The target is an isochorismatase family protein from Pseudomonadota.

Target sequence: MAPLLRPEDCCILLIDPVKRNLARTHIDDNDRQALMSRHALVERAAQTLHVPKFFAIYREIEDRREWIARPCEPAHPRIYVLGNSGSLWADSGIGVALAQIGRACLVLCGFWLDGNVTFAALNALADGFDVFVLLDACPSSDRFSESPAINRLLQAGVVPLTTTQMVREWAEAVPDEHERSTLLDLLK

Starting binder sequence: SIIEKILRKLSNEELEKLISALYIILDTYEIKALKNKGDKEIENMIEFLFDVIDIMYKILEERQ

Backbone model:
Amino acid sequence: MAPLLRPEDCCILLIDPVKRNLARTHIDDNDRQALMSRHALVERAAQTLHVPKFFAIYREIEDRREWIARPCEPAHPRIYVLGNSGSLWADSGIGVALAQIGRACLVLCGFWLDGNVTFAALNALADGFDVFVLLDACPSSDRFSESPAINRLLQAGVVPLTTTQMVREWAEAVPDEHERSTLLDLLK
Amino acid sequence: SIIEKILRKLSNEELEKLISALYIILDTYEIKALKNKGDKEIENMIEFLFDVIDIMYKILEERQ
Repeated sequence: MAPLLRPEDCCILLIDPVKRNLARTHIDDNDRQALMSRHALVERAAQTLHVPKFFAIYREIEDRREWIARPCEPAHPRIYVLGNSGSLWADSGIGVALAQIGRACLVLCGFWLDGNVTFAALNALADGFDVFVLLDACPSSDRFSESPAINRLLQAGVVPLTTTQMVREWAEAVPDEHERSTLLDLLK
Repeated sequence: SIIEKILRKLSNEELEKLISALYIILDTYEIKALKNKGDKEIENMIEFLFDVIDIMYKILEERQ
């Protein structure tokens, strides 16, 4: 039986979590609300348990209002910008930064399942991470790309989860009852 | 403003905790805004929350 995810083993990588991408999804407004709630849940759960959060974005974000999952650390945010080469791993330094944290598990959330989420997953696997993807928080760029992207990730050995499943696994691993209760309250 | 004067009395740690708390409230209102497009009270609350957060980041930046 594969072990449960533990928060002390995890880093979270949030990929391009911005309103421009939310607006470009092919889903209706109810589903957009749910997607925003899942991104907020991921951010809050990681904050509660002090799981390192990394943000990868295509371009500098000048307007704080553009974020849907937010870097809250005013002094030392872990924000990595994709360079003109188009290669997140090669140009941004994110792979080196993730390796320096020294955690074995990388959990992926964001845009797009068939794009930078897949690229980050495959690069992280090559770097030796155990890679997890929050499928309910990673929309595909179009509806026909979803199934091929999922199959590619599974073939590579990426573990699919939902946001709720991650939170429940973390809660099971946390020994402190107050932290566990706080974490499970986020699901309500 | 009176809000800014009050906020300047807080430590950096207190400001950072308050920013985190206000973002939780802001997330709720931004999700509500998707369901209630054009609702003036929701839009006004979002604007107010960002204005307050922006003041706190300004204060933190000045103290660096």

However plausible they seem, the structures and binding effects described here are computed, and none has been measured.

## Trial 1: K35A and F50L

The first substitutions evaluated are K35A and F50L, and the result is a tighter predicted binder than the starting design. In the binder's second helix, A35 only grazes target Q33, against which the lysine rested. In the third, L50 reaches target R64 as well as the R65 that phenylalanine touched. Removing a positive charge may suit this arginine-rich surface, although neither substitution is tested alone. The variant becomes the parent.

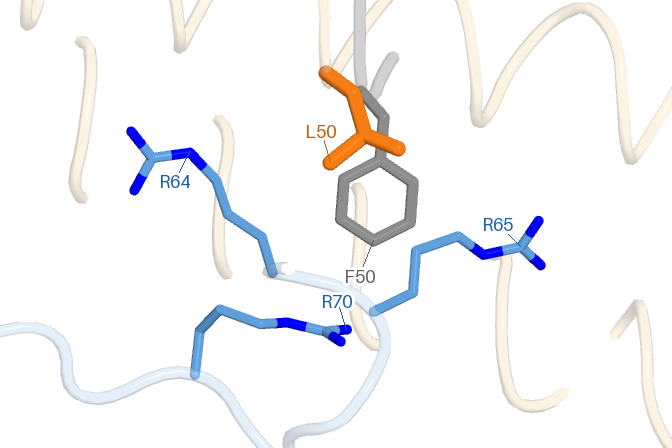
F50L beside target R64, R65 and R70, with the old side chain gray, the new one orange and target residues blue. In every panel, a dashed line is a polar contact in that particular model; the text goes by what most predictions agree on, which may be fewer bonds.

## Trial 2: D27Y, E30Q and I31H

The modelled interaction of the D27Y, E30Q, I31H variant loses much of the parent's strength, and no reliable pose emerges. In the parent's second helix, D27 forms a salt bridge with target R70, E30 pairs with target K19, R65 and R70, and I31 lies against target Q33, M36 and S37. Losing both carboxylates and a nonpolar contact probably undermines this face.

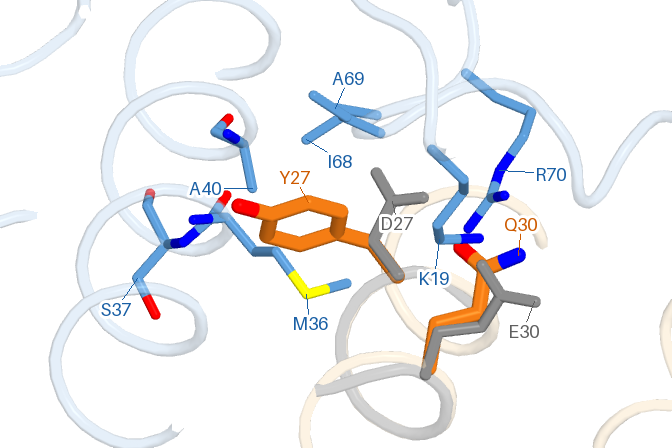
D27Y and E30Q, laid onto the parent's pose, near target K19, A40 and R70.

## Trial 3: E30S and L50I

For this binder, E30S with L50I greatly hinders predicted binding, leaving its placement uncertain. Serine is too short and lacks the charge to replace E30's salt bridges, while the branching of isoleucine may fit poorly against target R64 and R65. Either could be responsible.

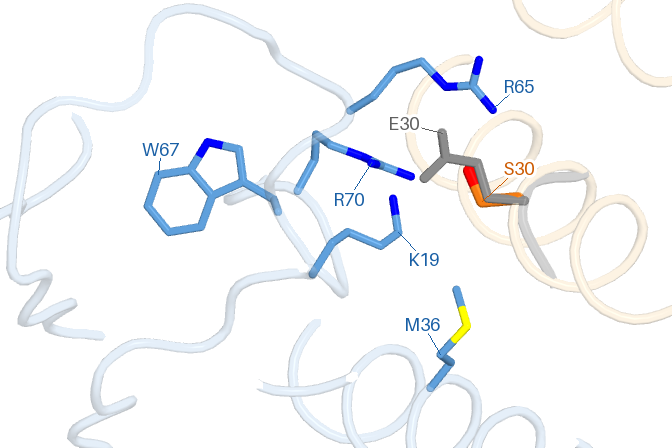
E30S, laid onto the parent's pose, near target K19, R65 and R70.

## Trial 4: L26D, I46Q and I53Y

By the model's reckoning, the L26D, I46Q, I53Y variant is a far weaker binder than the parent, with no dependable pose. Binder L26, I46 and I53 ordinarily lie against target R70, R65 and R64, respectively. Arginine has a hydrocarbon stem as well as a charged tip, and polar or bulkier replacements may cover those stems poorly.

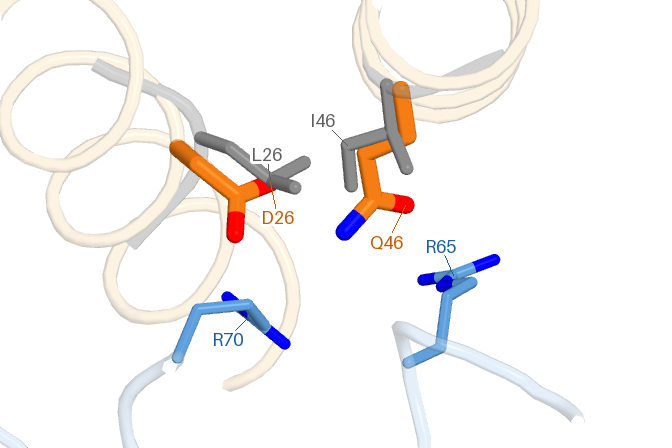
L26D and I46Q, laid onto the parent's pose, with target R65 and R70.

## Trial 5: I46L

The predicted change in binding for I46L is a large decrease, and the complex cannot be placed with confidence. Leucine keeps the size and hydrophobicity of this third-helix residue, so its shape against target R65 may matter. That contact alone hardly explains so large an effect.

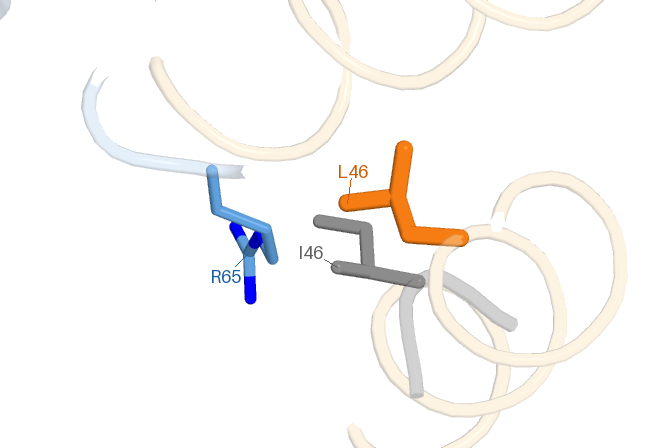
I46L beside target R65.

## Trial 6: E16V and I53Q

Under E16V and I53Q, the interface is expected to become much weaker, again without a convincing pose. Binder E16 had rested on target P74, and binder I53 on target R64. Both unfavorable variants at position 53 add polarity, but each carries other substitutions, so the cause remains open.

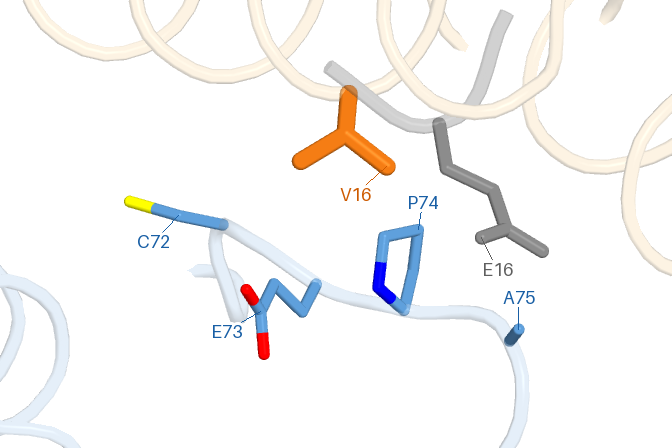
E16V near target C72, E73, P74 and A75.

## Trial 7: I24F

When I24F is evaluated, the result is a tighter predicted binder than the parent. The second-helix isoleucine touched target R44, yet phenylalanine makes no lasting target contact. Instead, binder Y23 settles against target R44 and exchanges its hydrogen bond to target R64 for one to the P71 backbone, while binder D27 regains target A40. The benefit therefore appears indirect, and I24F is carried forward.

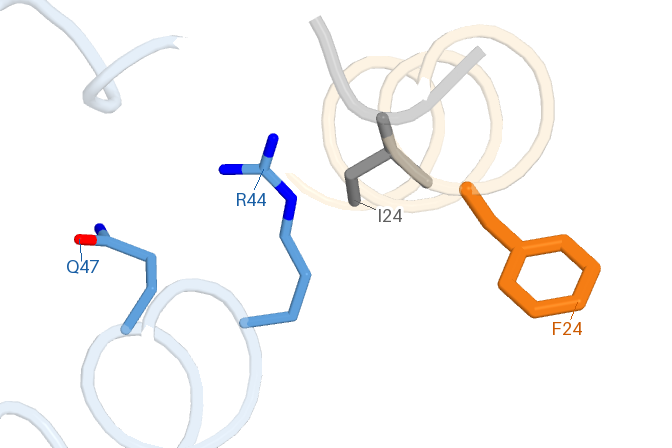
I24F near target R44 and Q47.

## Trial 8: D27N, L50E and D54S

The computed interaction of the D27N, L50E, D54S variant loses considerable strength against the parent, and the pose shifts. Binder N27 hydrogen-bonds to the target R70 backbone but forfeits the salt bridge to R44. In the third helix, S54 abandons target R64 and R70. Binder E50 does pair with target R65 and R70, apparently without making up the deficit.

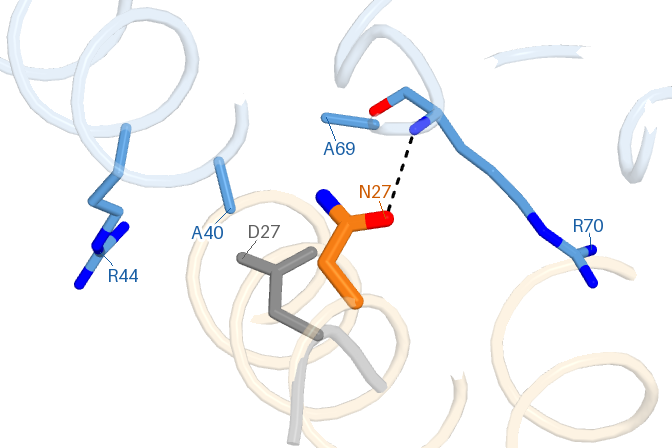
D27N among target A40, R44, A69 and R70.

## Trial 9: E47Q, D51S and D54L

For this binder, combining E47Q, D51S and D54L severely hinders modelled binding, and no credible pose remains. All three original residues pair with target R64, with E47 also reaching R65 and D54 reaching R70. Neutralizing them together probably removes too much of the third helix's attraction to these arginines.

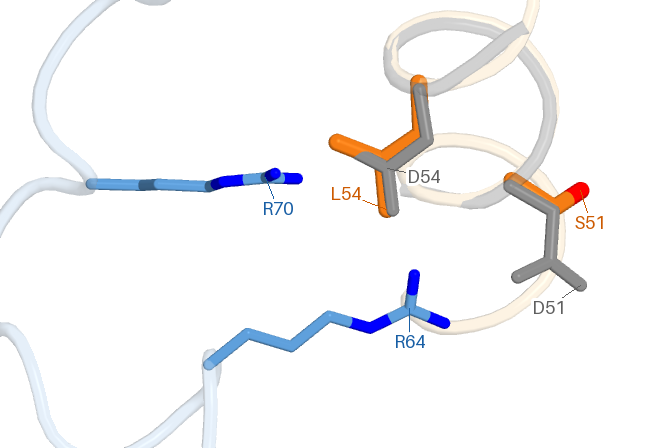
D54L and D51S, laid onto the parent's pose, with target R64 and R70.

## Trial 10: S20M, Y23F and L50D

By the model's reckoning, the S20M, Y23F, L50D variant binds more strongly than the parent. Binder M20 reaches target R44 and Q47, where serine had no stable contact. Binder F23 gives up target R70 and the hydrogen bond to P71 but stays against R44 and C72. Binder D50 replaces nonpolar contact with salt bridges to target R64 and R70, while binder E47 and D51 lose theirs. Added packing and a well-placed charge may both contribute, and all three substitutions enter the parent.

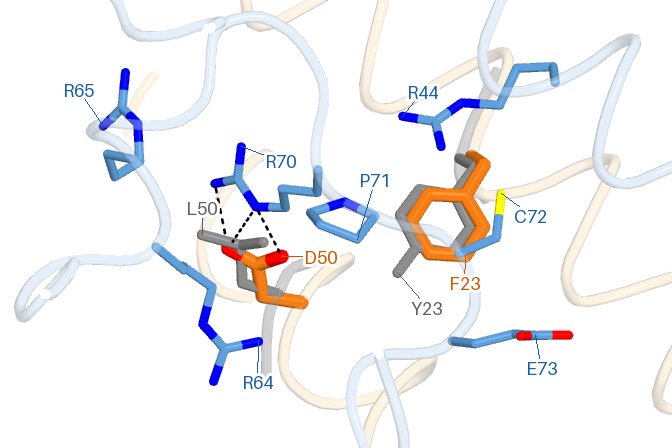
Y23F and L50D with target R44, R64, R70 and C72.

## Trial 11: M20F

The predicted change in binding for M20F is a decrease. The ring leaves target R44 and Q47 for T182 and L186. Flexible methionine seems to fit the original site better than a rigid aromatic group does.

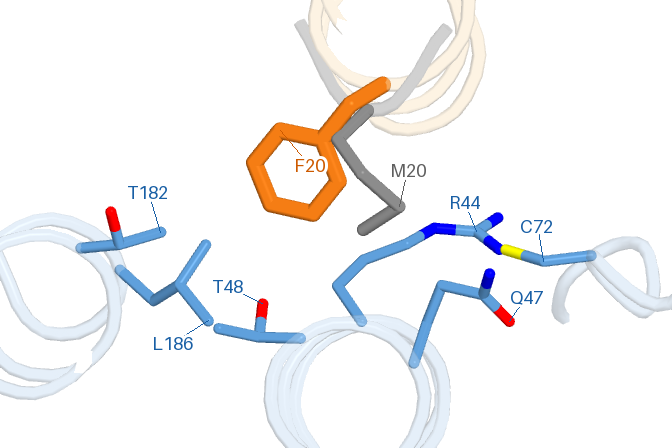
M20F among target R44, Q47, T182 and L186.

## Trial 12: L26F and E61R

Under L26F and E61R, the interface is expected to become neither stronger nor weaker. Binder F26 lies on target R70 as leucine did, and binder position 61 has no consistent target contact with either charge. Gains and losses elsewhere appear to balance, and the parent is retained.

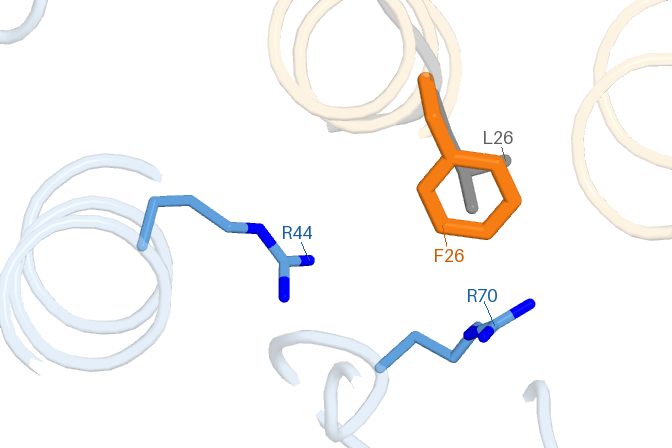
L26F near target R44 and R70.

## Trial 13: L34F

Evaluating L34F gives a predicted binder about as tight as the parent. Late in the second helix, the ring keeps leucine's contacts with target R32, Q33 and M36 and adds L22 and D29. The wider contact brings no clear advantage, so L34 stays.

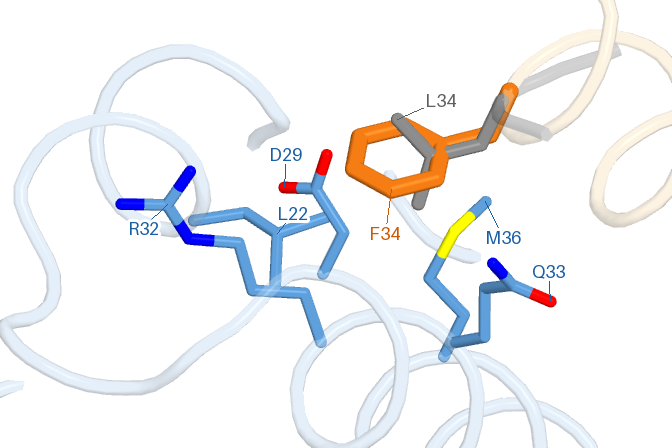
L34F with target L22, D29, R32, Q33 and M36.

## Trial 14: F23R and D54N

The modelled interaction of the F23R, D54N variant loses strength against the parent. Binder R23 hydrogen-bonds to the target R70 backbone, but leaves C72 and brings positive charge close to R44 and R70. Binder N54 exchanges the salt bridge to target R64 for contact with P74. Both substitutions plausibly worsen the charge match.

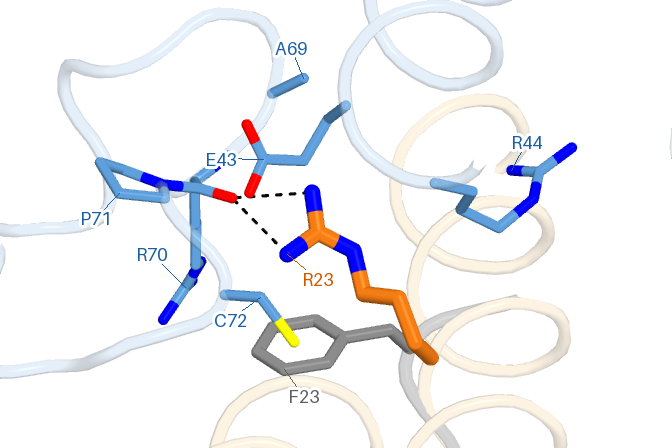
F23R among target R44, R70 and C72.

## Trial 15: L7F, D27N and E43K

For this binder, L7F, D27N and E43K together greatly hinder predicted binding. Position 7, in the first helix, has no sustained target contact before or after. Binder N27 again trades the salt bridge to target R44 for a hydrogen bond to the R70 backbone, and binder K43 loses glutamate's pairing with target R65. The lost ion pairs are the likeliest cause.

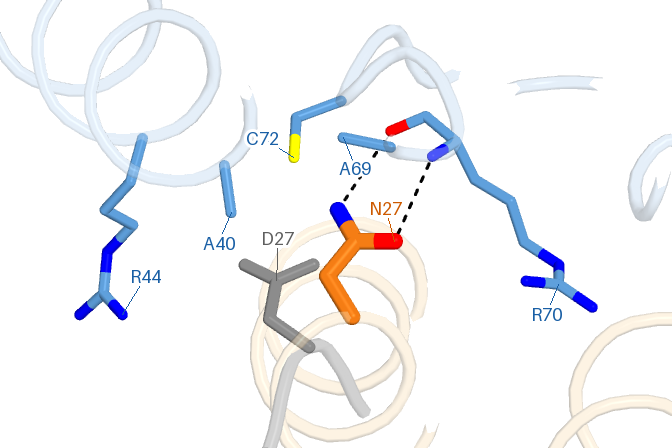
D27N with target A40, R44, A69 and R70.

## Trial 16: D27F, I31V and E61D

By the model's reckoning, the D27F, I31V, E61D variant is far weaker than the parent. Binder F27 touches target A40, R44 and A69 but cannot form a salt bridge. The shorter V31 no longer reaches target S37, while binder D61 picks up target A75. Every variant lacking D27 fares much worse, which implicates its charge, although none changes that residue alone.

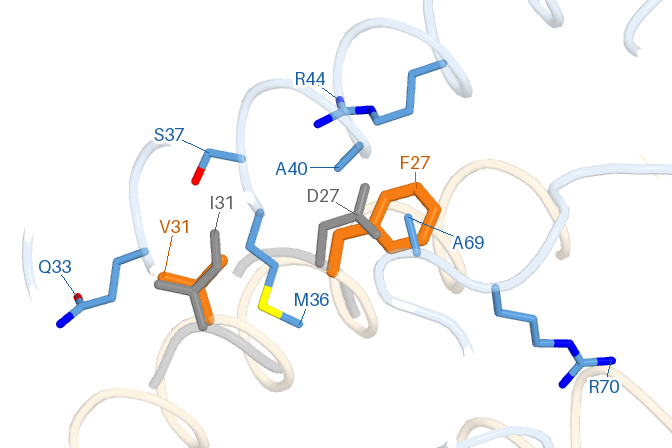
D27F and I31V near target M36, S37, A40 and R44.

## What the target asks of a binder

The best design comes from trial 10 and differs from the start by S20M, Y23F, I24F, K35A and F50D. It is predicted to bind far better, with a confidently modelled interface.

Final binder sequence: SIIEKILRKLSNEELEKLIMALFFILDTYEIKALANKGDKEIENMIEFLDDVIDIMYKILEERQ

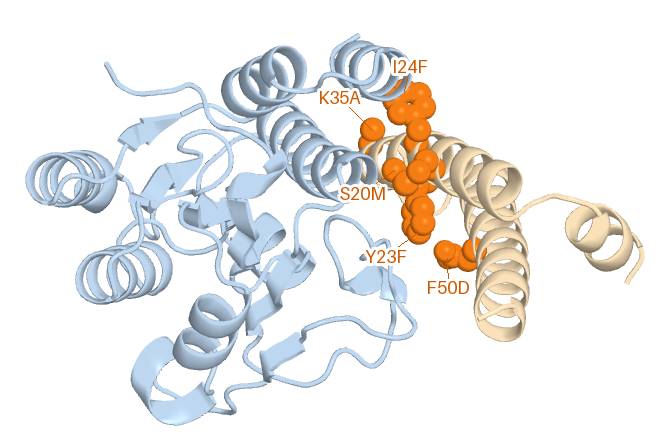
The final complex, with the target pale blue, the binder pale orange and side chains that differ from the start as orange spheres.

The predictions favor a binder whose second and third helices meet the target's basic residues with carboxylates. Binder D27 pairs with target R44, E30 with K19, R65 and R70, E43 with R65, D50 with R64 and R70, and D54 with R64. Much of this evidence comes from combined substitutions, so individual contributions remain uncertain.

Around these charges, the predictions favor well-fitted packing: binder M20 on target R44 and Q47, F23 on R44 and C72, I31 on Q33, M36 and S37, and I46 on R65. Binder Y57 rests on target P74 and hydrogen-bonds to the C72 backbone, while F24 seems to help indirectly. Binder positions 26 and 34 accept leucine or phenylalanine. The changes to avoid are removing the interface carboxylates, introducing positive charge beside the target's arginines, placing phenylalanine at binder position 20, and replacing binder I46, even with leucine.